# A minibinder against a YokE-like PH domain

Target, a YokE-like PH domain-containing protein from Cytobacillus oceanisediminis: MFSITKADELVKSIPYSINVKNNRKDGFTVFLNPYLKKEWMMVVTAEDHLFVVINVLKDDIDLMEISSITKIPIKKRGKTCLNLNKNCDHIRLRIYEDDDIFDFSGPQFKEFILILKSSYEKSGWVAI

Starting minibinder, 82 residues: MSPEERRFRRALRRFARAVLERALELKASGVELDDVTREKVLYEHVRTYMPDFKDRADEALDIVGDPLDDGVESLARLVEEL

In silico complex, binder last:
């Protein structure tokens, strides 16, 4: 089982995060806009992976491009993978412990985060 | 098909039926779960209905997918085929 310490390490590696709250025993909530108190990202420990749910604006996300940049395959489950929910407004990222594909300290993760953040900046949703 | 694969398939069927039943209950009650709660519900069902196949939980979850989000039609079809 993934520990809360690994979730904390992931959250601390996120560039440009504004607010982090531990309102759960099993994870963290990241807020991009402190004035709206809306969740941008939730990072939760599951039994055999970290489960990361990221709110996105439907028309601003090219999941194929994100997959190419991050080297994370588009799948629903199994190994470290990305998918979209039915309404295409949440990216689901599942991160498994033994997967060497994804480097949280690397520039690819930073670029991934910047792409997600920039969609909110273009929409005027980010107050900062 | 090996005896182990037959046992896995039976467990997978029980698991898929249980998830389908849960999805139908949620739909009938008008309850929408957030992504985190859906993930935890799916893992609870793996522990309950596939206890002997913990090492293949990811495979079972990959087959079932996100039925509590994607609606019940694909899962219902899967249950019939299993």

The site is a patch of target strands and nearby loops. M42, V44, F51 and V53 form a nonpolar surface, R77, R92 and R94 supply positive charge, and D26, E47 and D48 supply negative charge. The binder meets it with helix 2, helix 3 and the loop that follows.

All structures and binding changes here come from computation, with no laboratory measurement behind them. Each variant carries mutations in the binder and is compared with its parent, the best design up to that point.

## Helix 2 and the target's strands

V36I/E39L, compared with the starting design, produces much looser predicted binding. In the parent, binder V36 rests on target M42, V44 and F51, while binder E39 lies against F51, hydrogen bonds to H49 and forms salt bridges with R77 and R94. The variant has no reliable bound arrangement. Leucine cannot pair with the arginines, a plausible cause, though the larger isoleucine may contribute.

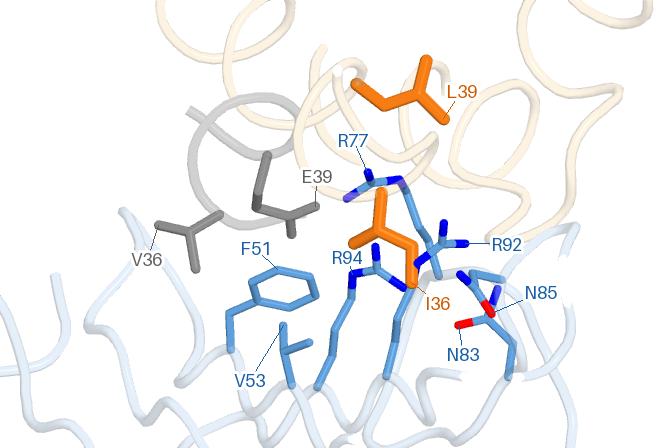
V36I/E39L laid onto the parent's pose near target F51, R77 and R94, with old side chains gray, new ones orange and target residues blue. Each close-up shows one of several predicted models, with close polar atoms joined by dashes; some don't hold up in repeat predictions, and the text doesn't count them.

Variant D35N/L42H shows a large loss in predicted affinity. Binder D35 sits against target F51 and V53, hydrogen bonds to H90 and pairs with R92, whereas binder L42 only grazes R77. Asparagine keeps the shape of aspartate but gives up its charge. That may be why the binder cannot be placed with confidence, but the histidine is not tested separately.

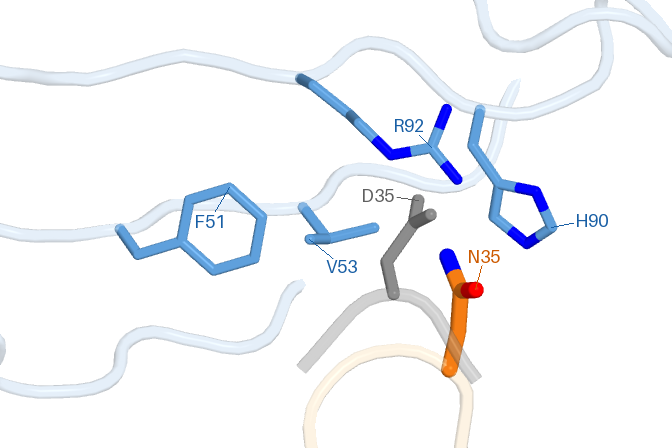
D35N with target F51, V53, H90 and R92.

## Around target R92

Against the parent, D35Y/D69E likely loses on binding. Binder D35 and D69 both form salt bridges with target R92, and D69 also hydrogen bonds to the backbone of K86. Glutamate preserves the charge at 69, while tyrosine puts a bulky neutral ring at 35. The modelled complex is too uncertain to show what either new side chain touches.

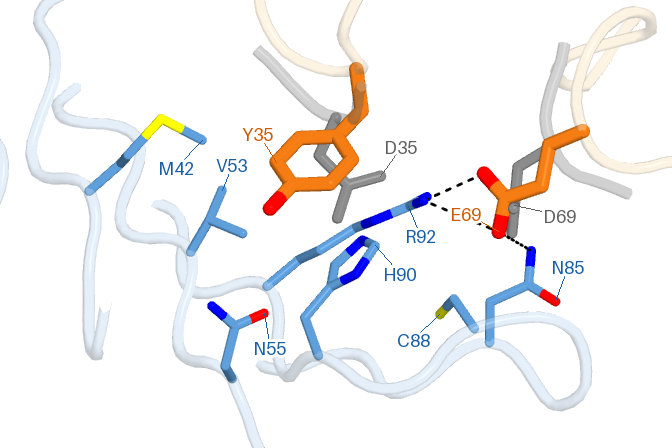
D35Y/D69E with target V53, N85, H90 and R92.

D69E/S74A produces tighter predicted binding than the parent. Binder E69 keeps the links to target R92 and the K86 backbone, and adds packing on N85 and a backbone hydrogen bond to N87. Elsewhere, binder D35 gains a hydrogen bond to N85, and binder Y43 trades one with target D48 for one with R77.

Position 74, in helix 4, has no lasting target contact as either residue. The longer acid may fit the target loop better, although alanine could also help by stabilizing its helix. This variant becomes the parent, and its gain points to D35Y as the likelier problem in the previous pair.

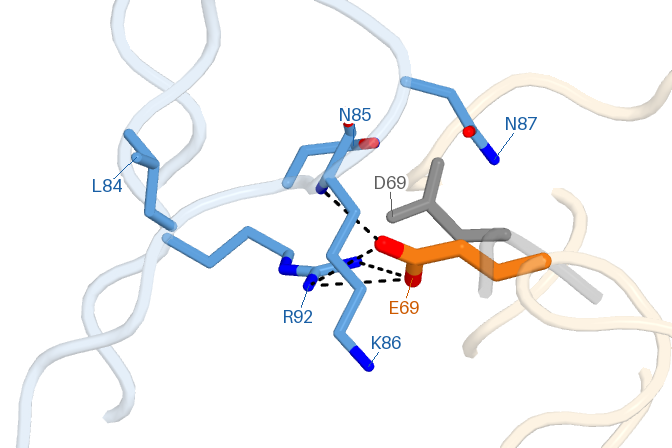
D69E with target N85, K86, N87 and R92.

## The middle of helix 2

For E39R/K40R, predicted affinity drops steeply. Arginine at binder position 39 puts positive charge where glutamate paired with target R77 and R94, so repulsion is a reasonable inference. K40R is milder chemically, but it alters a lysine that pairs with target D26 and hydrogen bonds to the T45 backbone. No dependable docking emerges to separate the effects.

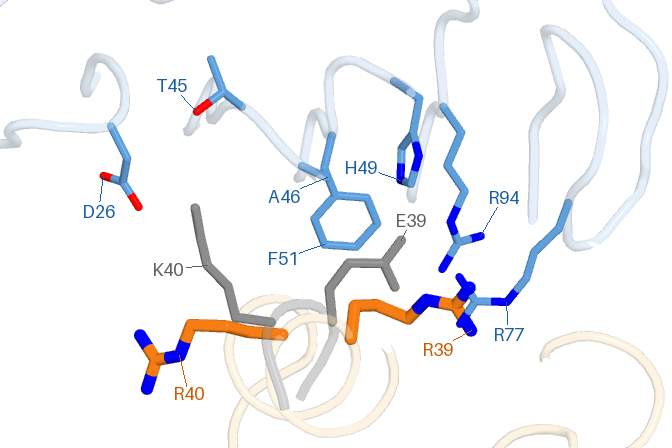
E39R/K40R laid onto the parent's pose, with target D26, T45, R77 and R94.

Against the parent, E39F likely loses heavily on binding. This mutation comes alone, and it is enough to leave the binder without a well-defined placement. A phenyl ring might seem a good neighbor for target F51, but it cannot reproduce the glutamate's hydrogen bond to H49 or its salt bridges with R77 and R94. Those polar interactions appear to matter more than added nonpolar surface.

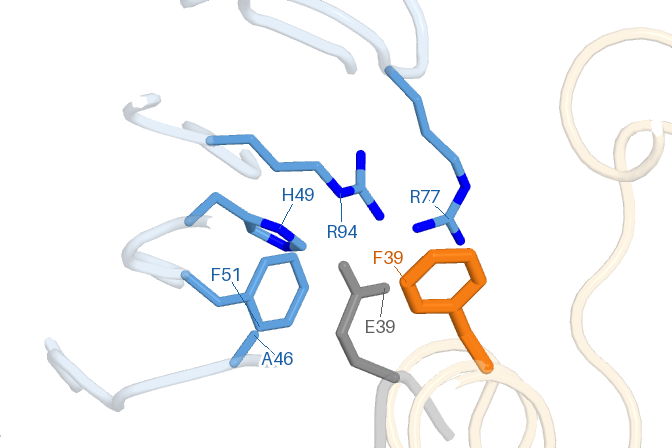
E39F laid onto the parent's pose, with target H49, F51, R77 and R94.

## Helix 3 and the following loop

L61F, compared with the parent, is predicted to bind more loosely. Leucine and phenylalanine both lie against target R77, but the surroundings shift. Binder D62 gains a salt bridge with R77, while binder Y43 loses its hydrogen bond to that arginine and binder D58 loses its packing on G78 and its hydrogen bond to Y96. The larger ring may disturb how its neighbors fit around R77.

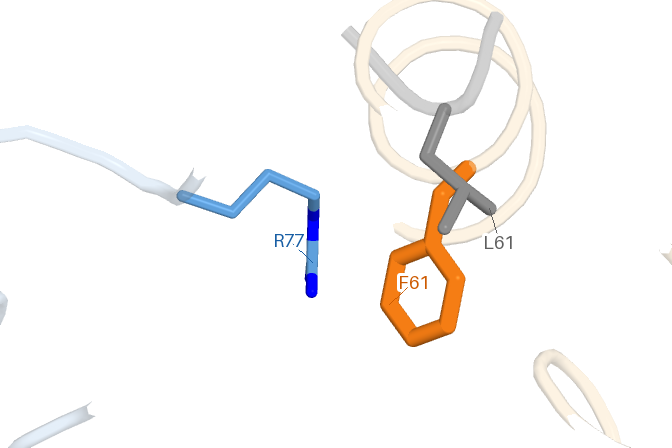
L61F beside target R77.

Variant E69Q gives a loss in predicted affinity. Glutamine is about the size of glutamate but neutral, and the salt bridge with target R92 becomes a hydrogen bond. The contacts with N85, K86 and N87 disappear, as does the salt bridge from binder D70 to K86. Charge at 69 seems to help hold the binder's loop against the target's.

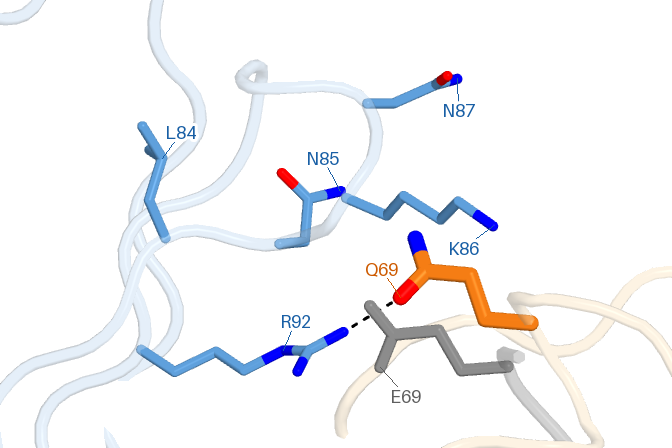
E69Q with target N85, K86, N87 and R92.

Against the parent, K40L/E69Y likely loses on binding by a wide margin. Both mutations remove a charge that has a partner: binder K40 pairs with target D26, and binder E69 with target R92. Neither leucine nor tyrosine can make a salt bridge, and the binder's position becomes uncertain. The result agrees with E69Q, though the share due to K40L is unknown.

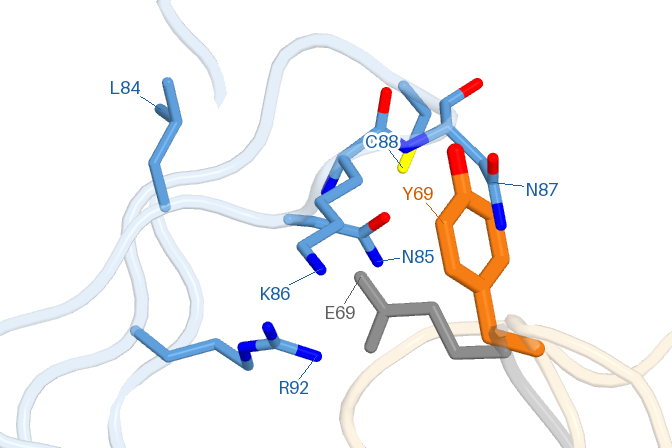
E69Y laid onto the parent's pose, with target N85, K86 and R92.

## Beside target K76 and R77

D62N produces tighter modelled binding than the parent. Binder position 62, in helix 3, only brushes target K76 and R77, both before and after the change. The contacts do not explain the gain, and removing an acid near basic residues would not ordinarily be expected to help. D62N is carried forward.

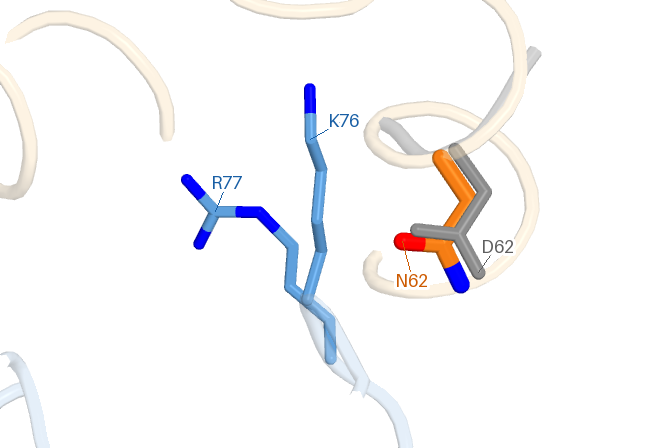
D62N beside target K76 and R77.

Variant L42A/H45S brings a gain in predicted affinity. Binder L42 had only a glancing contact with target R77, and neither A42 nor either residue at 45 touches the target consistently. The changes appear elsewhere: binder N62 now packs on K76 and R77 and hydrogen bonds to the R77 backbone, while binder E69 loses its backbone bond to N87.

Smaller side chains on helix 2 may let helix 3 settle closer to the target, but neither mutation can be credited alone. Both pass into the new parent.

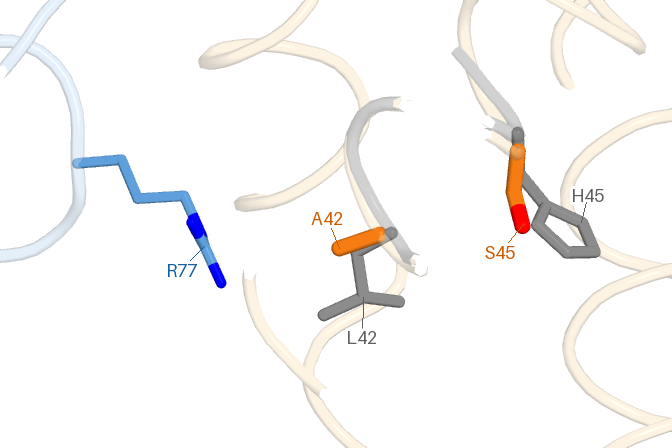
L42A/H45S with target R77.

## Between target H49 and Y96

Against the parent, E39Y/D58E likely suffers a large loss in binding. Binder D58, in helix 3, packs on target R77, G78 and Y96 and hydrogen bonds to Y96; glutamate lengthens that side chain. Tyrosine at 39 removes the acid facing target R77 and R94. The model finds no convincing complex, as with E39F, so little can be learned here about position 58.

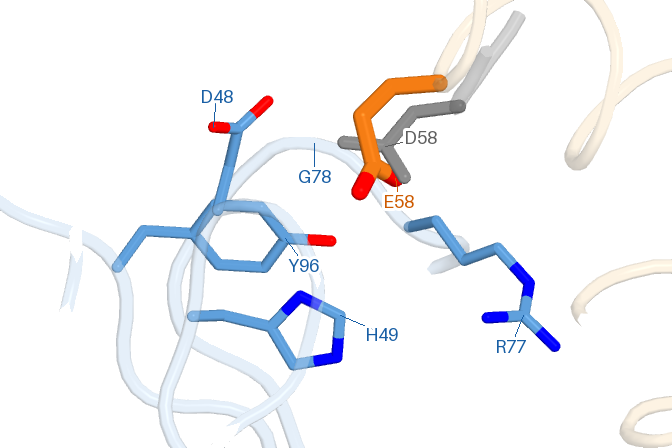
D58E laid onto the parent's pose, with target D48, R77, G78 and Y96.

Y43F, compared with the parent, produces much looser predicted binding. Only a hydroxyl is removed. The binder's ring still lies on target E47 and H49 and now touches D48, but its hydrogen bond to R77 is gone. Binder D58 also loses hold of target G78 and Y96. The hydroxyl may position R77 and help keep helix 3 seated, a role that new contacts elsewhere apparently cannot replace.

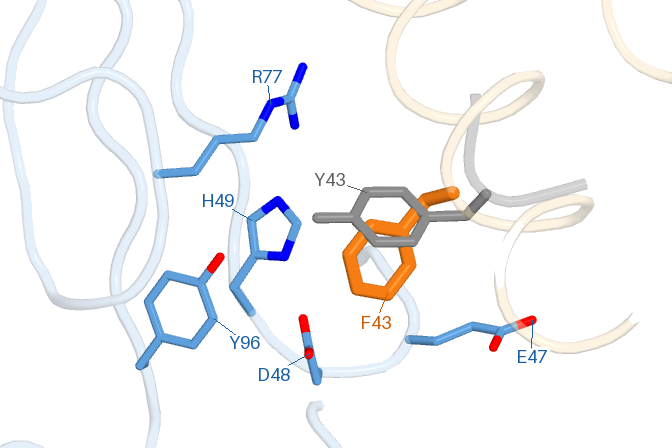
Y43F with target E47, D48, H49, R77 and Y96.

## Contacts with target R77 and N85

With L61V/L68Y, predicted affinity falls. Binder V61 still touches target R77, but Y68 lacks the backbone hydrogen bond that L68 made to target N87. Binder D35 also loses its bond to N85, and binder D70 its salt bridge with K86. These losses cluster on one target loop, which suggests a disturbance from position 68, although the shorter valine may share responsibility.

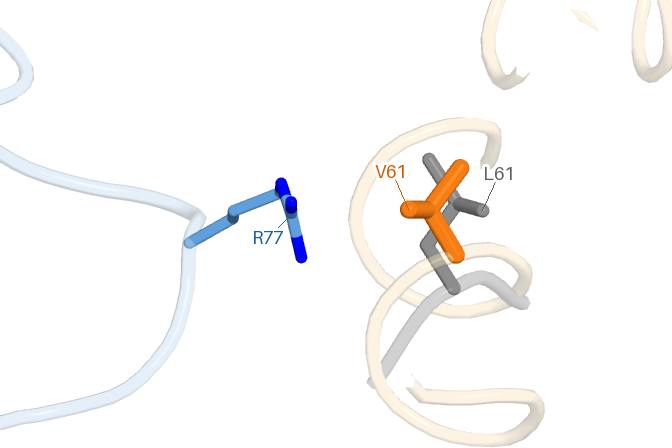
L61V beside target R77.

Against the parent, D35E/L61M likely loses a great deal on binding. Locally, little seems to change: binder E35 retains the interactions with target F51, V53, N85, H90 and R92, and M61 still packs on R77. However, binder D58 no longer contacts G78 or Y96. Either longer side chain could shift the binder enough to cause this, so keeping a residue's own contacts is no guarantee of keeping the overall fit.

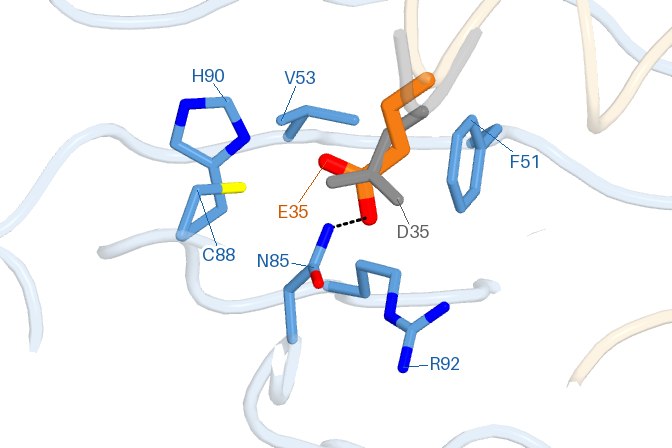
D35E with target F51, V53, N85, H90 and R92.

## The acidic loop and its neighbors

R47K in the binder produces about the same predicted binding as the parent. Lysine keeps the salt bridge that arginine made with target E47, suggesting that either positive side chain serves here. The parent keeps its arginine.

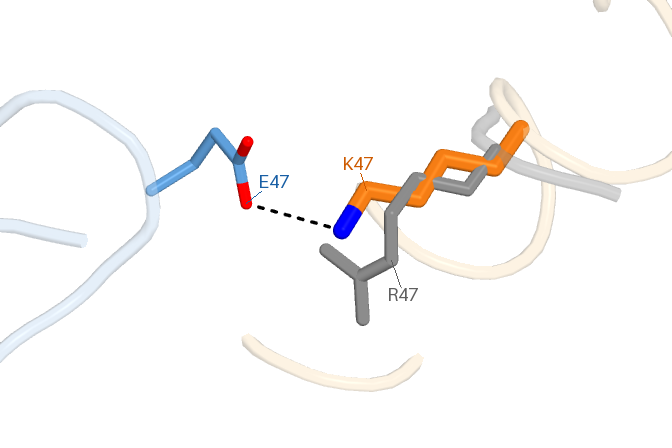
Binder mutation R47K beside target E47.

Variant D58E/E69D shows a large drop in predicted affinity. Binder E58 keeps its contacts with target R77, G78 and Y96, but brings its negative charge near target D48. Binder D69 still pairs with R92, yet no longer reaches N85 or K86. Repulsion at one position and reduced reach at the other could both contribute, even though each residue remains an acid.

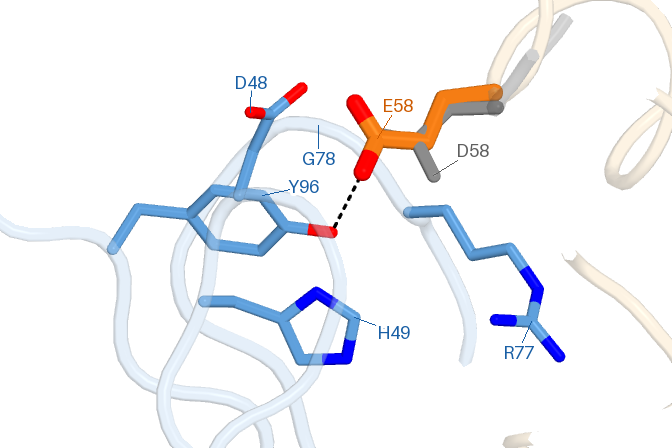
D58E with target D48, R77, G78 and Y96.

Against the parent, E39Y/R47H likely loses badly on binding. Tyrosine again displaces the binder glutamate that engages target H49, R77 and R94, and histidine, mostly neutral, is a poor salt-bridge partner for target E47. No trustworthy bound structure results. The other substitutions at 39 make it the main suspect, though R47H may add to the loss.

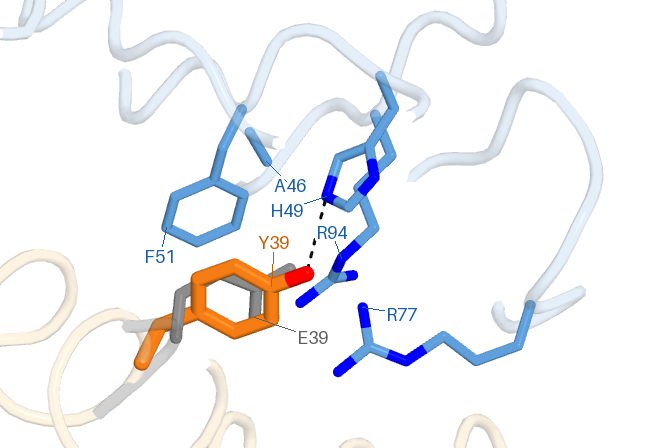
E39Y with target H49, F51, R77 and R94.

D58S, compared with the parent, produces far looser predicted binding. The binder's serine makes only faint contact with target R77 and G78, and none with Y96. Binder Y43 picks up a hydrogen bond to Y96, while binder D35 loses its bond to N85. Serine appears too short to fill the aspartate's place, and the missing charge near R77 may matter too.

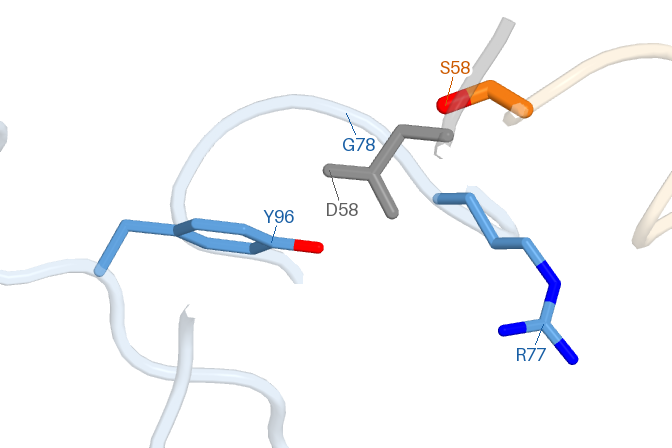
D58S with target R77, G78 and Y96.

## The resulting complex

The best design overall carries L42A/H45S/D62N/D69E/S74A. It is predicted to bind far better than the starting design, and its interface is modelled with confidence.

Final sequence: MSPEERRFRRALRRFARAVLERALELKASGVELDDVTREKVAYESVRTYMPDFKDRADEALNIVGDPLEDGVEALARLVEEL

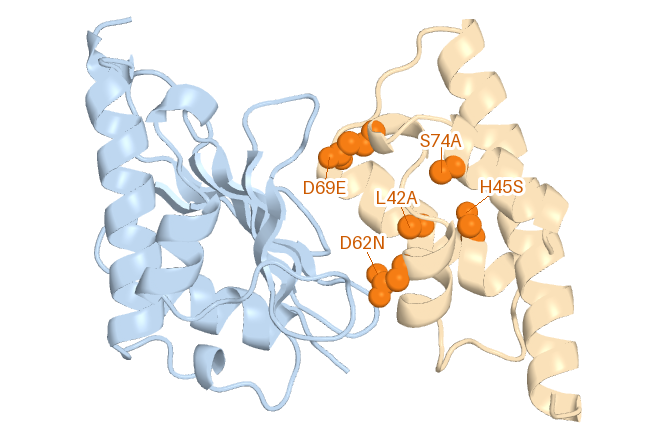
The whole final complex, with the target pale blue, the binder pale orange and side chains that differ from the start as orange spheres.

## What the target wants

The predictions favor binder acids placed precisely against the target's arginines. E39 faces R77 and R94, and every variant replacing it loses a reliable placement. E69 pairs with R92 while reaching N85 and K86, which glutamine and aspartate do less well. D35 also pairs with R92 and looks best kept, though it is only ever changed alongside another residue.

Around target R77, the models favor tyrosine with its hydroxyl at binder position 43, a short acid at 58 to meet G78 and Y96, leucine at 61 and asparagine at 62. Small residues at 42 and 45 are favored as a pair. Binder V36 covers target M42 and V44, K40 pairs with D26, and L68 bonds to N87 through its backbone, though none is tested alone. Position 47 accepts arginine or lysine opposite target E47.

The predictions argue against neutral or positive replacements for the arginine-bound acids, and against aromatic rings at 39 or 61. Changes in side-chain length at 35, 58 and 69 also call for caution, even when the charge is preserved.